# Mutating a nanobody against a ParE-like toxin domain

The target is a ParE-like toxin domain-containing protein from Vibrionaceae, possibly just one domain of it.

Target sequence: MGKHLSIKIGNLPRTFKKSLSGMPPEIAKKARNITQQIASGTPTGEFEAKRLTINRKVLSFKIGSRYRMLMAETPNGIEPWMCCSHEDYNKIYMRISTS

Starting nanobody: QVQLVETGGGLVQPGGSLRLSCTASGFTFFLYAMNWVRQAPGKGLEWLSGIESLTGDTYYADSVKGRFTISRDNAKNTLYLQMNSLQPDDTAVYFCAKDAHVATDNPGDLSGFAYWGQGTQVTVSS

Backbone model:
Amino acid sequence: MGKHLSIKIGNLPRTFKKSLSGMPPEIAKKARNITQQIASGTPTGEFEAKRLTINRKVLSFKIGSRYRMLMAETPNGIEPWMCCSHEDYNKIYMRISTS
Amino acid sequence: QVQLVETGGGLVQPGGSLRLSCTASGFTFFLYAMNWVRQAPGKGLEWLSGIESLTGDTYYADSVKGRFTISRDNAKNTLYLQMNSLQPDDTAVYFCAKDAHVATDNPGDLSGFAYWGQGTQVTVSS
Repeated sequence: MGKHLSIKIGNLPRTFKKSLSGMPPEIAKKARNITQQIASGTPTGEFEAKRLTINRKVLSFKIGSRYRMLMAETPNGIEPWMCCSHEDYNKIYMRISTS
Repeated sequence: QVQLVETGGGLVQPGGSLRLSCTASGFTFFLYAMNWVRQAPGKGLEWLSGIESLTGDTYYADSVKGRFTISRDNAKNTLYLQMNSLQPDDTAVYFCAKDAHVATDNPGDLSGFAYWGQGTQVTVSS
């Protein structure tokens, strides 16, 4: 999974930025760092990204023991979605479906 | 080939209700924010509402807030707009639009929409 991030770091989606503001500072910093490295060409596999079983176009990154960052694989590249707690992840998981 | 097809328009009396549908194909629907936009006769495009896929967050223009409700069914690749308390000023062609990105960058920014449907006419008249 080495696809280029389709959104430049300076223009991160509002939803992603909002999600980071709700995270502990150390978690937000790690999420931004991973995103920056992916945007610069680092393959997602270096961060042990895992595709969700319920939809393989969603990439999940563990950040610490209780948080995740989600990105979406699109035809134009990988786009960041949000950073969330494990509890919020379960709610989001139920909204994601296979077409 | 990306395709968006709006249905559900028609003639309705003032105070009435309509539910618009937009059926999507040719792309992975659940990845993208979706929007409703309208164009009244002789006027420009007006963004009405948007909905994110992942969070389900919704956004509304002030002109329709409280009267219109956006929703989506990702299993059916369908976007909806429930329109209540319709008035003559709501007369327009209504379009659904696919965001170019998987999350909304600026709600209400029409320049961010990659594909548009052909529209469905809503006419509010006695």

The target site combines nonpolar side chains, including Val58, Trp81 and Ile96, with charged ones such as Arg14, Lys18, Glu79 and Arg95. Numbering is sequential along each chain and follows no antibody scheme.

All structures and binding changes here come from computation, with nothing measured at the bench. Each mutant is built from, and compared with, the incumbent, the best design so far.

## p.Asp105Asn + p.Pro107Tyr

Q: In the binder's CDR3 loop, Asp105 makes a backbone hydrogen bond to target Arg14, and Pro107 rests against it. What do asparagine and tyrosine do?

A: The calculation favors the pair, which becomes the incumbent. Asn105 adds packing and another hydrogen bond to Arg14, while Tyr107 finds no steady partner. That suggests asparagine helps, though neither mutation is isolated.

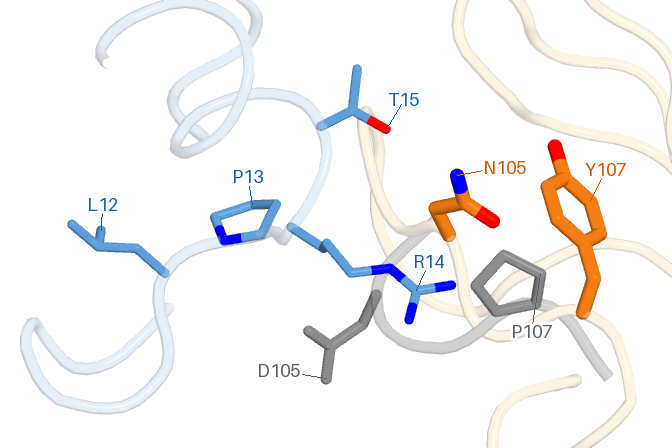
The p.Asp105Asn + p.Pro107Tyr mutations near target Arg14, with old side chains gray, new ones orange and target residues blue. Only one of the repeated predictions is pictured each time, with dashes for its possible hydrogen bonds; the text goes by what most predictions agree on, which may be fewer bonds.

## p.Leu31Phe + p.Leu54Ile

Q: Binder Leu31 in CDR1 touches target Ala72 and Trp81; Leu54 in CDR2 touches target Trp81, Met82 and Ile92. Do different nonpolar shapes matter?

A: The calculation is roughly indifferent, so the incumbent stays. Phe31 additionally reaches target Lys57 and Val58, and Ile54 keeps leucine's partners. The contacts don't explain the tie.

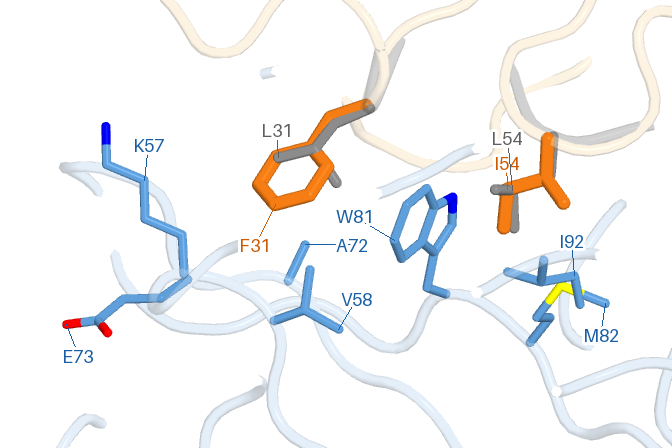
The p.Leu31Phe + p.Leu54Ile mutations with target Val58, Trp81 and Ile92.

## p.Leu31Phe + p.Thr55Asp

Q: Binder Leu31 lies against target Ala72 and Trp81, while Thr55 only grazes target Arg95. How do phenylalanine and aspartate fare?

A: They are computed to be strongly favorable and are carried forward. Phe31 again extends to target Lys57 and Val58. Asp55 forms a salt bridge with Arg95, and binder Glu52 and Asp57 gain bridges to target Lys18. An acidic CDR2 plausibly complements these positive charges.

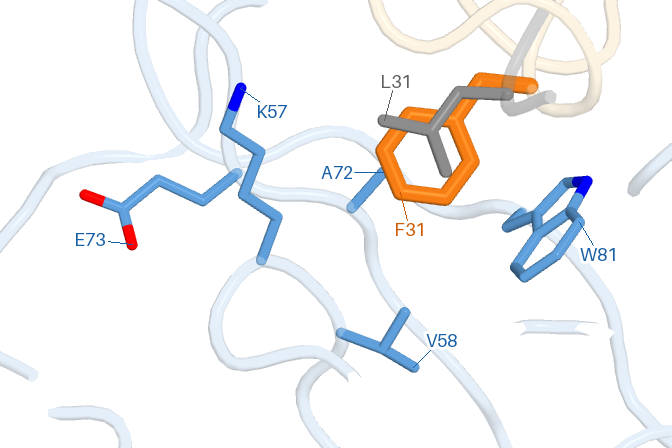
The p.Leu31Phe mutation among target Lys57, Val58, Ala72 and Trp81.

## p.Leu54Ile

Q: Binder Leu54 now contacts target Trp81 and Ile92. What does isoleucine do alone?

A: The calculation disfavors it. Ile54 keeps Trp81 but trades Ile92 for target Arg95. Branching nearer the backbone may fit less well in this version of the loop.

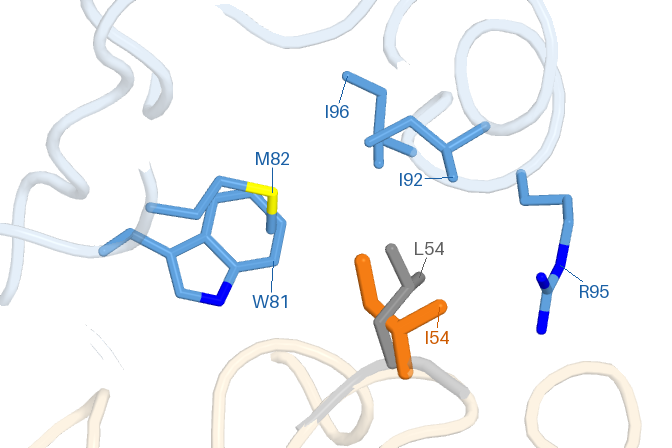
The p.Leu54Ile mutation beside target Trp81, Ile92 and Arg95.

## p.Asp55Asn

Q: Binder Asp55 pairs with target Arg95. What happens with its neutral counterpart?

A: This mutant is strongly disfavored by the calculation. The asparagine hardly meets Arg95, and both bridges to target Lys18 vanish. Since the side chain's shape changes little, charge is the likely cause.

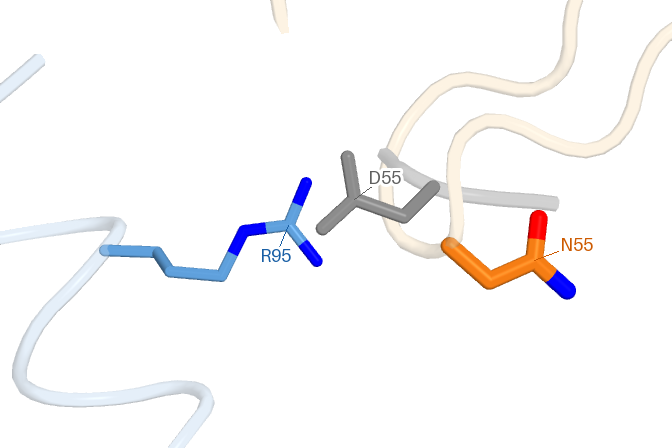
The p.Asp55Asn mutation beside target Arg95.

## p.Phe30Ile

Q: Binder Phe30 leans on target Trp81 and Ile96. How does the smaller isoleucine compare?

A: It is computed to be favorable and joins the incumbent. Ile30 has the same partners, so the contacts leave the gain unexplained.

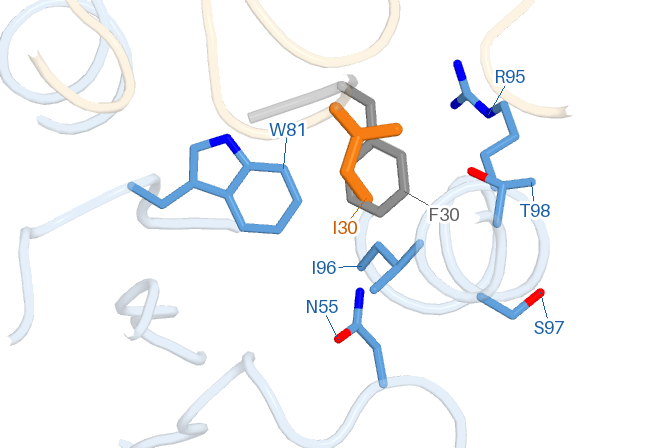
The p.Phe30Ile mutation with target Trp81 and Ile96.

## p.Ile30His + p.Ser53Arg

Q: Binder Ile30 touches target Trp81 and Ile96, and Ser53 hydrogen-bonds to that tryptophan. What about histidine and arginine?

A: The calculation strongly disfavors them. His30 retains only Ile96. Arg53 bonds to target Thr15 and lies against Trp81, but without serine's hydrogen bond. Either loss at Trp81 could be responsible.

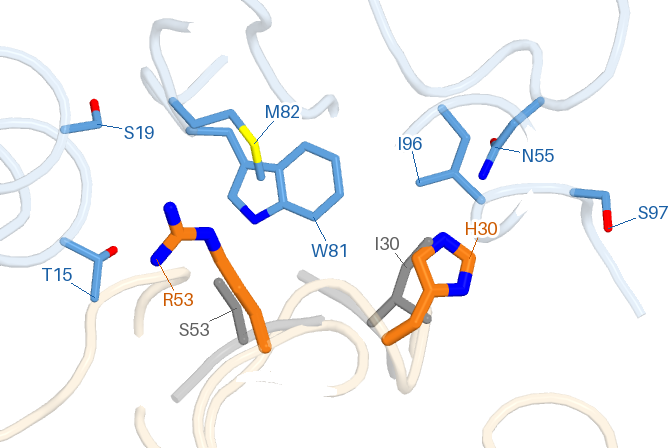
The p.Ile30His + p.Ser53Arg mutations near target Thr15, Trp81 and Ile96.

## p.Glu52Tyr + p.Ala103Val

Q: Binder Glu52 bridges to target Lys18, while Ala103 makes backbone hydrogen bonds with target Thr15 and touches Trp81. What do the bulkier tyrosine and valine bring?

A: The result is computed to be strongly unfavorable. Tyr52 exchanges the salt bridge for a hydrogen bond to target Arg14. Val103 contacts target Pro13, Thr15 and Trp81 but loses the backbone bonds. The new contacts seem poor compensation.

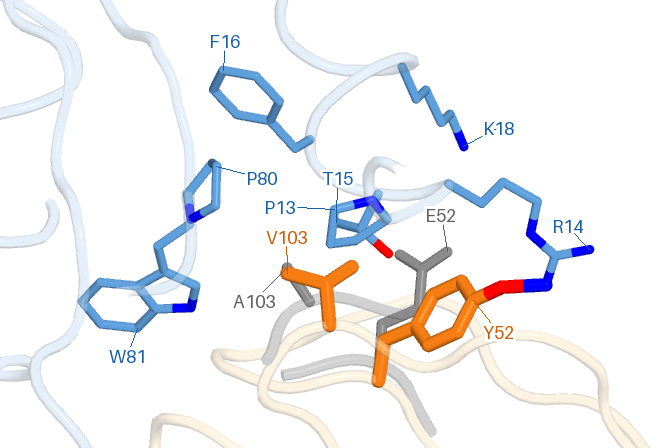
The p.Glu52Tyr + p.Ala103Val mutations with target Arg14, Thr15 and Lys18.

## p.Asp55Gly + p.Ala103Val

Q: Binder Asp55 pairs with target Arg95, and Ala103 bonds to target Thr15. What if the first shrinks and the second grows?

A: The calculation disfavors this by a wide margin. Glycine cannot form the salt bridge, and Val103 again lacks the Thr15 bonds. Both losses may contribute.

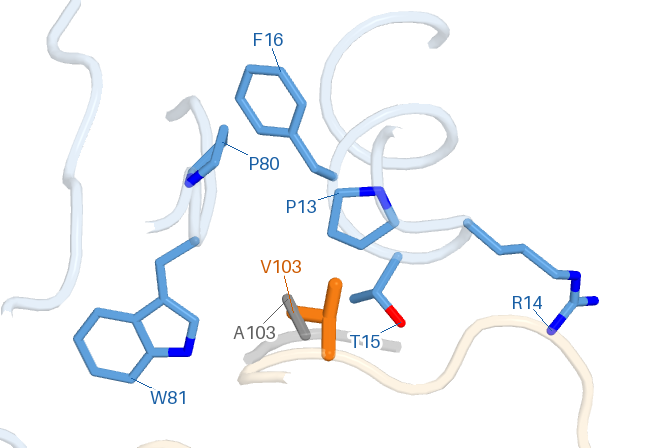
The p.Ala103Val mutation near target Pro13, Thr15 and Trp81.

## p.Thr28Arg + p.His101Lys

Q: Binder Thr28 skims target Asn55 and Lys57; His101 touches target Ile7 and hydrogen-bonds to Glu79. How are two positive side chains received?

A: They are strongly disfavored by the calculation. Arg28 engages target Lys57 and Ser99, but Lys101 gives up both of histidine's interactions. Extra positive charge may also suit this largely basic site poorly.

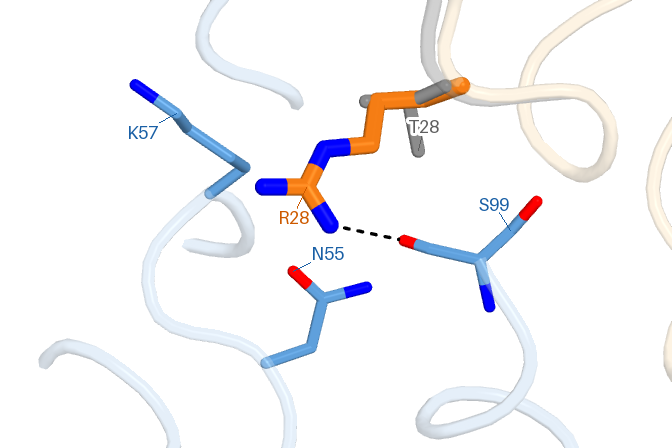
The p.Thr28Arg mutation with target Asn55, Lys57 and Ser99.

## p.Phe29Met + p.Phe31Tyr

Q: Binder Phe29 brushes target Ser99, and Phe31 sits against target Lys57, Val58, Ala72 and Trp81. What follows from methionine and tyrosine?

A: The pair is computed to be highly unfavorable. The complex cannot be modelled reliably, so there are no contacts to explain why.

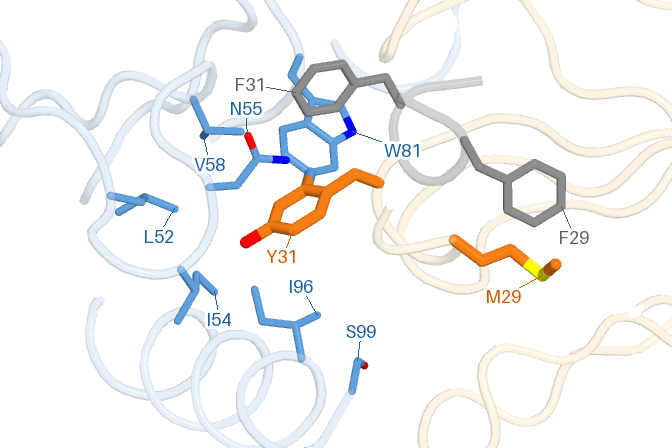
The p.Phe29Met + p.Phe31Tyr mutations with target Val58, Trp81 and Ser99.

## p.Tyr59Leu + p.Asn105Pro

Q: Binder Tyr59 hydrogen-bonds to target Lys18, and Asn105 holds target Arg14 through packing and a backbone bond. How do leucine and proline compare?

A: The calculation disfavors them. Leu59 has no lasting contact, and Pro105 only skims target Arg14 and Thr15. Leucine lacks a hydroxyl and proline a backbone NH, which may account for the missing bonds.

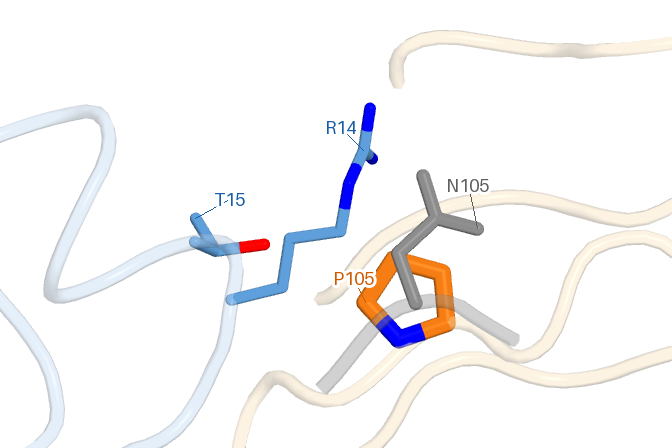
The p.Asn105Pro mutation beside target Arg14 and Thr15.

## p.Ile30Tyr + p.Tyr107Pro

Q: Binder Ile30 meets target Trp81 and Ile96, and Tyr107 now rests on target Arg14. What if the first becomes tyrosine and the second reverts to proline?

A: The change is computed to be about neutral, and the incumbent remains. Tyr30 keeps both partners and adds target Asn55 and Ser99, while Pro107 still meets Arg14. Both positions may be tolerant, or their effects may cancel.

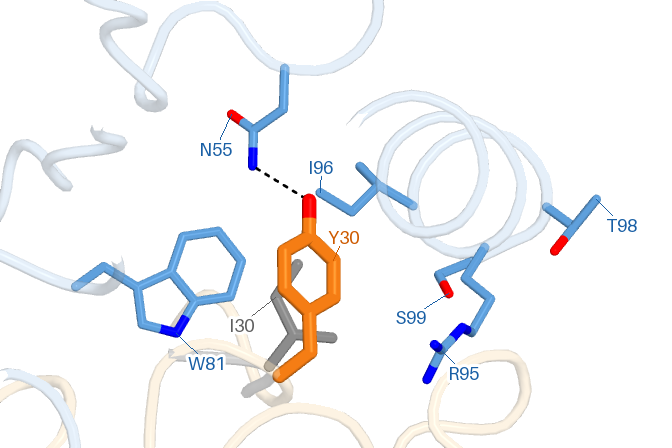
The p.Ile30Tyr mutation among target Asn55, Trp81, Ile96 and Ser99.

## p.Leu54Ile + p.Val102Pro

Q: Binder Leu54 contacts target Trp81, Ile92 and Arg95. Val102 touches target Ala72, Glu79 and Trp81, with a backbone bond to Glu79. What do isoleucine and proline change?

A: The calculation comes out strongly against them. Ile54 keeps its partners, but Pro102 loses Trp81 and the backbone bond, and binder Asp55 switches from target Arg95 to Lys18. Proline may disrupt pairing with the target strand, though isoleucine is also unfavorable alone.

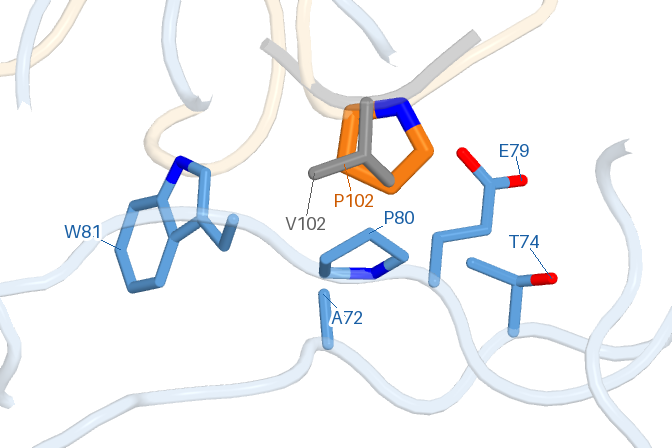
The p.Val102Pro mutation near target Ala72, Glu79 and Trp81.

## p.Ser53Val + p.Tyr107Asp

Q: Binder Ser53 hydrogen-bonds to target Trp81, and Tyr107 lies on target Arg14. How do valine and aspartate fare?

A: They are computed to be strongly unfavorable. Valine has no hydroxyl to preserve the bond, a plausible cost, and Asp107 finds no stable partner despite Arg14's opposite charge.

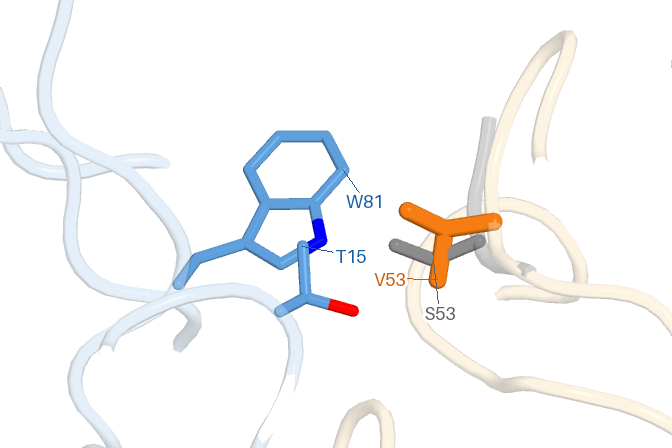
The p.Ser53Val mutation with target Thr15 and Trp81.

## p.Ala103Val

Q: Binder Ala103 bonds through its backbone to target Thr15 and touches Trp81. What does valine do by itself?

A: It is strongly disfavored by the calculation. Val103 presses on target Pro13 and Thr15 without those bonds, and binder Glu52 loses its salt bridge. All three Val103 mutants lack the Thr15 bonds, suggesting that the extra bulk holds the backbones apart.

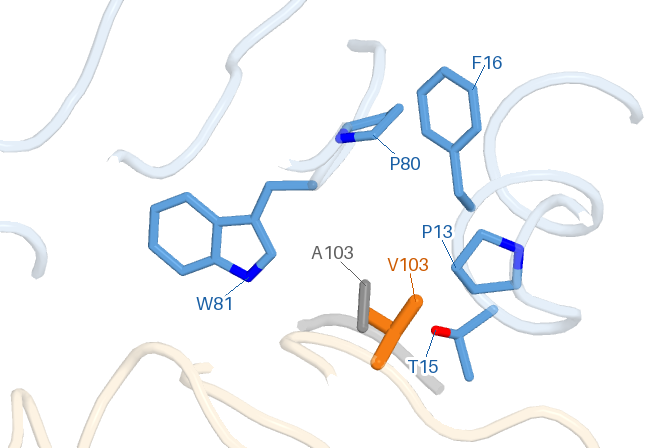
The p.Ala103Val mutation beside target Pro13, Thr15 and Trp81.

## p.His101Tyr + p.Thr104Asp

Q: Binder His101 engages target Ile7 and Glu79, while Thr104 grazes target Pro13, Arg14 and Thr15. What happens with tyrosine and aspartate?

A: The mutant is computed to be highly unfavorable. Tyr101 keeps both partners and Asp104 makes little contact, but the nanobody shifts. Binder Ile30 leaves target Trp81 and binder Val102 loses its backbone bond, so the cost may lie in that displacement.

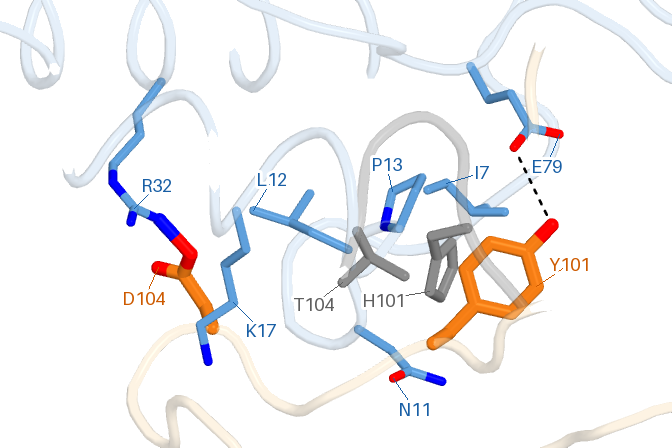
The p.His101Tyr + p.Thr104Asp mutations near target Ile7, Pro13 and Glu79, with the old binder overlaid on the new pose.

## What this target wants

The best design carries p.Phe30Ile + p.Leu31Phe + p.Thr55Asp + p.Asp105Asn + p.Pro107Tyr. The calculation strongly favors it over the start and models its interface confidently.

Final nanobody: QVQLVETGGGLVQPGGSLRLSCTASGFTFIFYAMNWVRQAPGKGLEWLSGIESLDGDTYYADSVKGRFTISRDNAKNTLYLQMNSLQPDDTAVYFCAKDAHVATNNYGDLSGFAYWGQGTQVTVSS

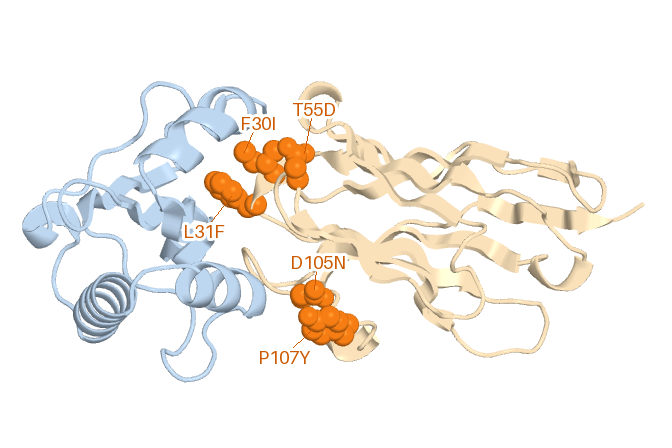
The final complex, with the target pale blue, the binder pale orange and side chains that differ from the start as orange spheres.

The predictions favor a hydrophobic collar around target Trp81, formed by binder Ile30, Phe31, Leu54 and Val102, with a hydrogen bond from Ser53. They also favor an acidic CDR2, with Asp55 facing target Arg95 and Glu52 and Asp57 facing target Lys18. In CDR3, the preferred design has His101 and Val102 bonding to target Glu79, a small Ala103 to target Thr15, and Asn105 to target Arg14.

Single mutations give the clearest predicted preferences: isoleucine over phenylalanine at binder position 30, and avoiding isoleucine at 54, loss of charge at 55 and valine's bulk at 103. Paired mutations argue more tentatively against proline at 102 or 105, replacing Ser53, and adding positive charge.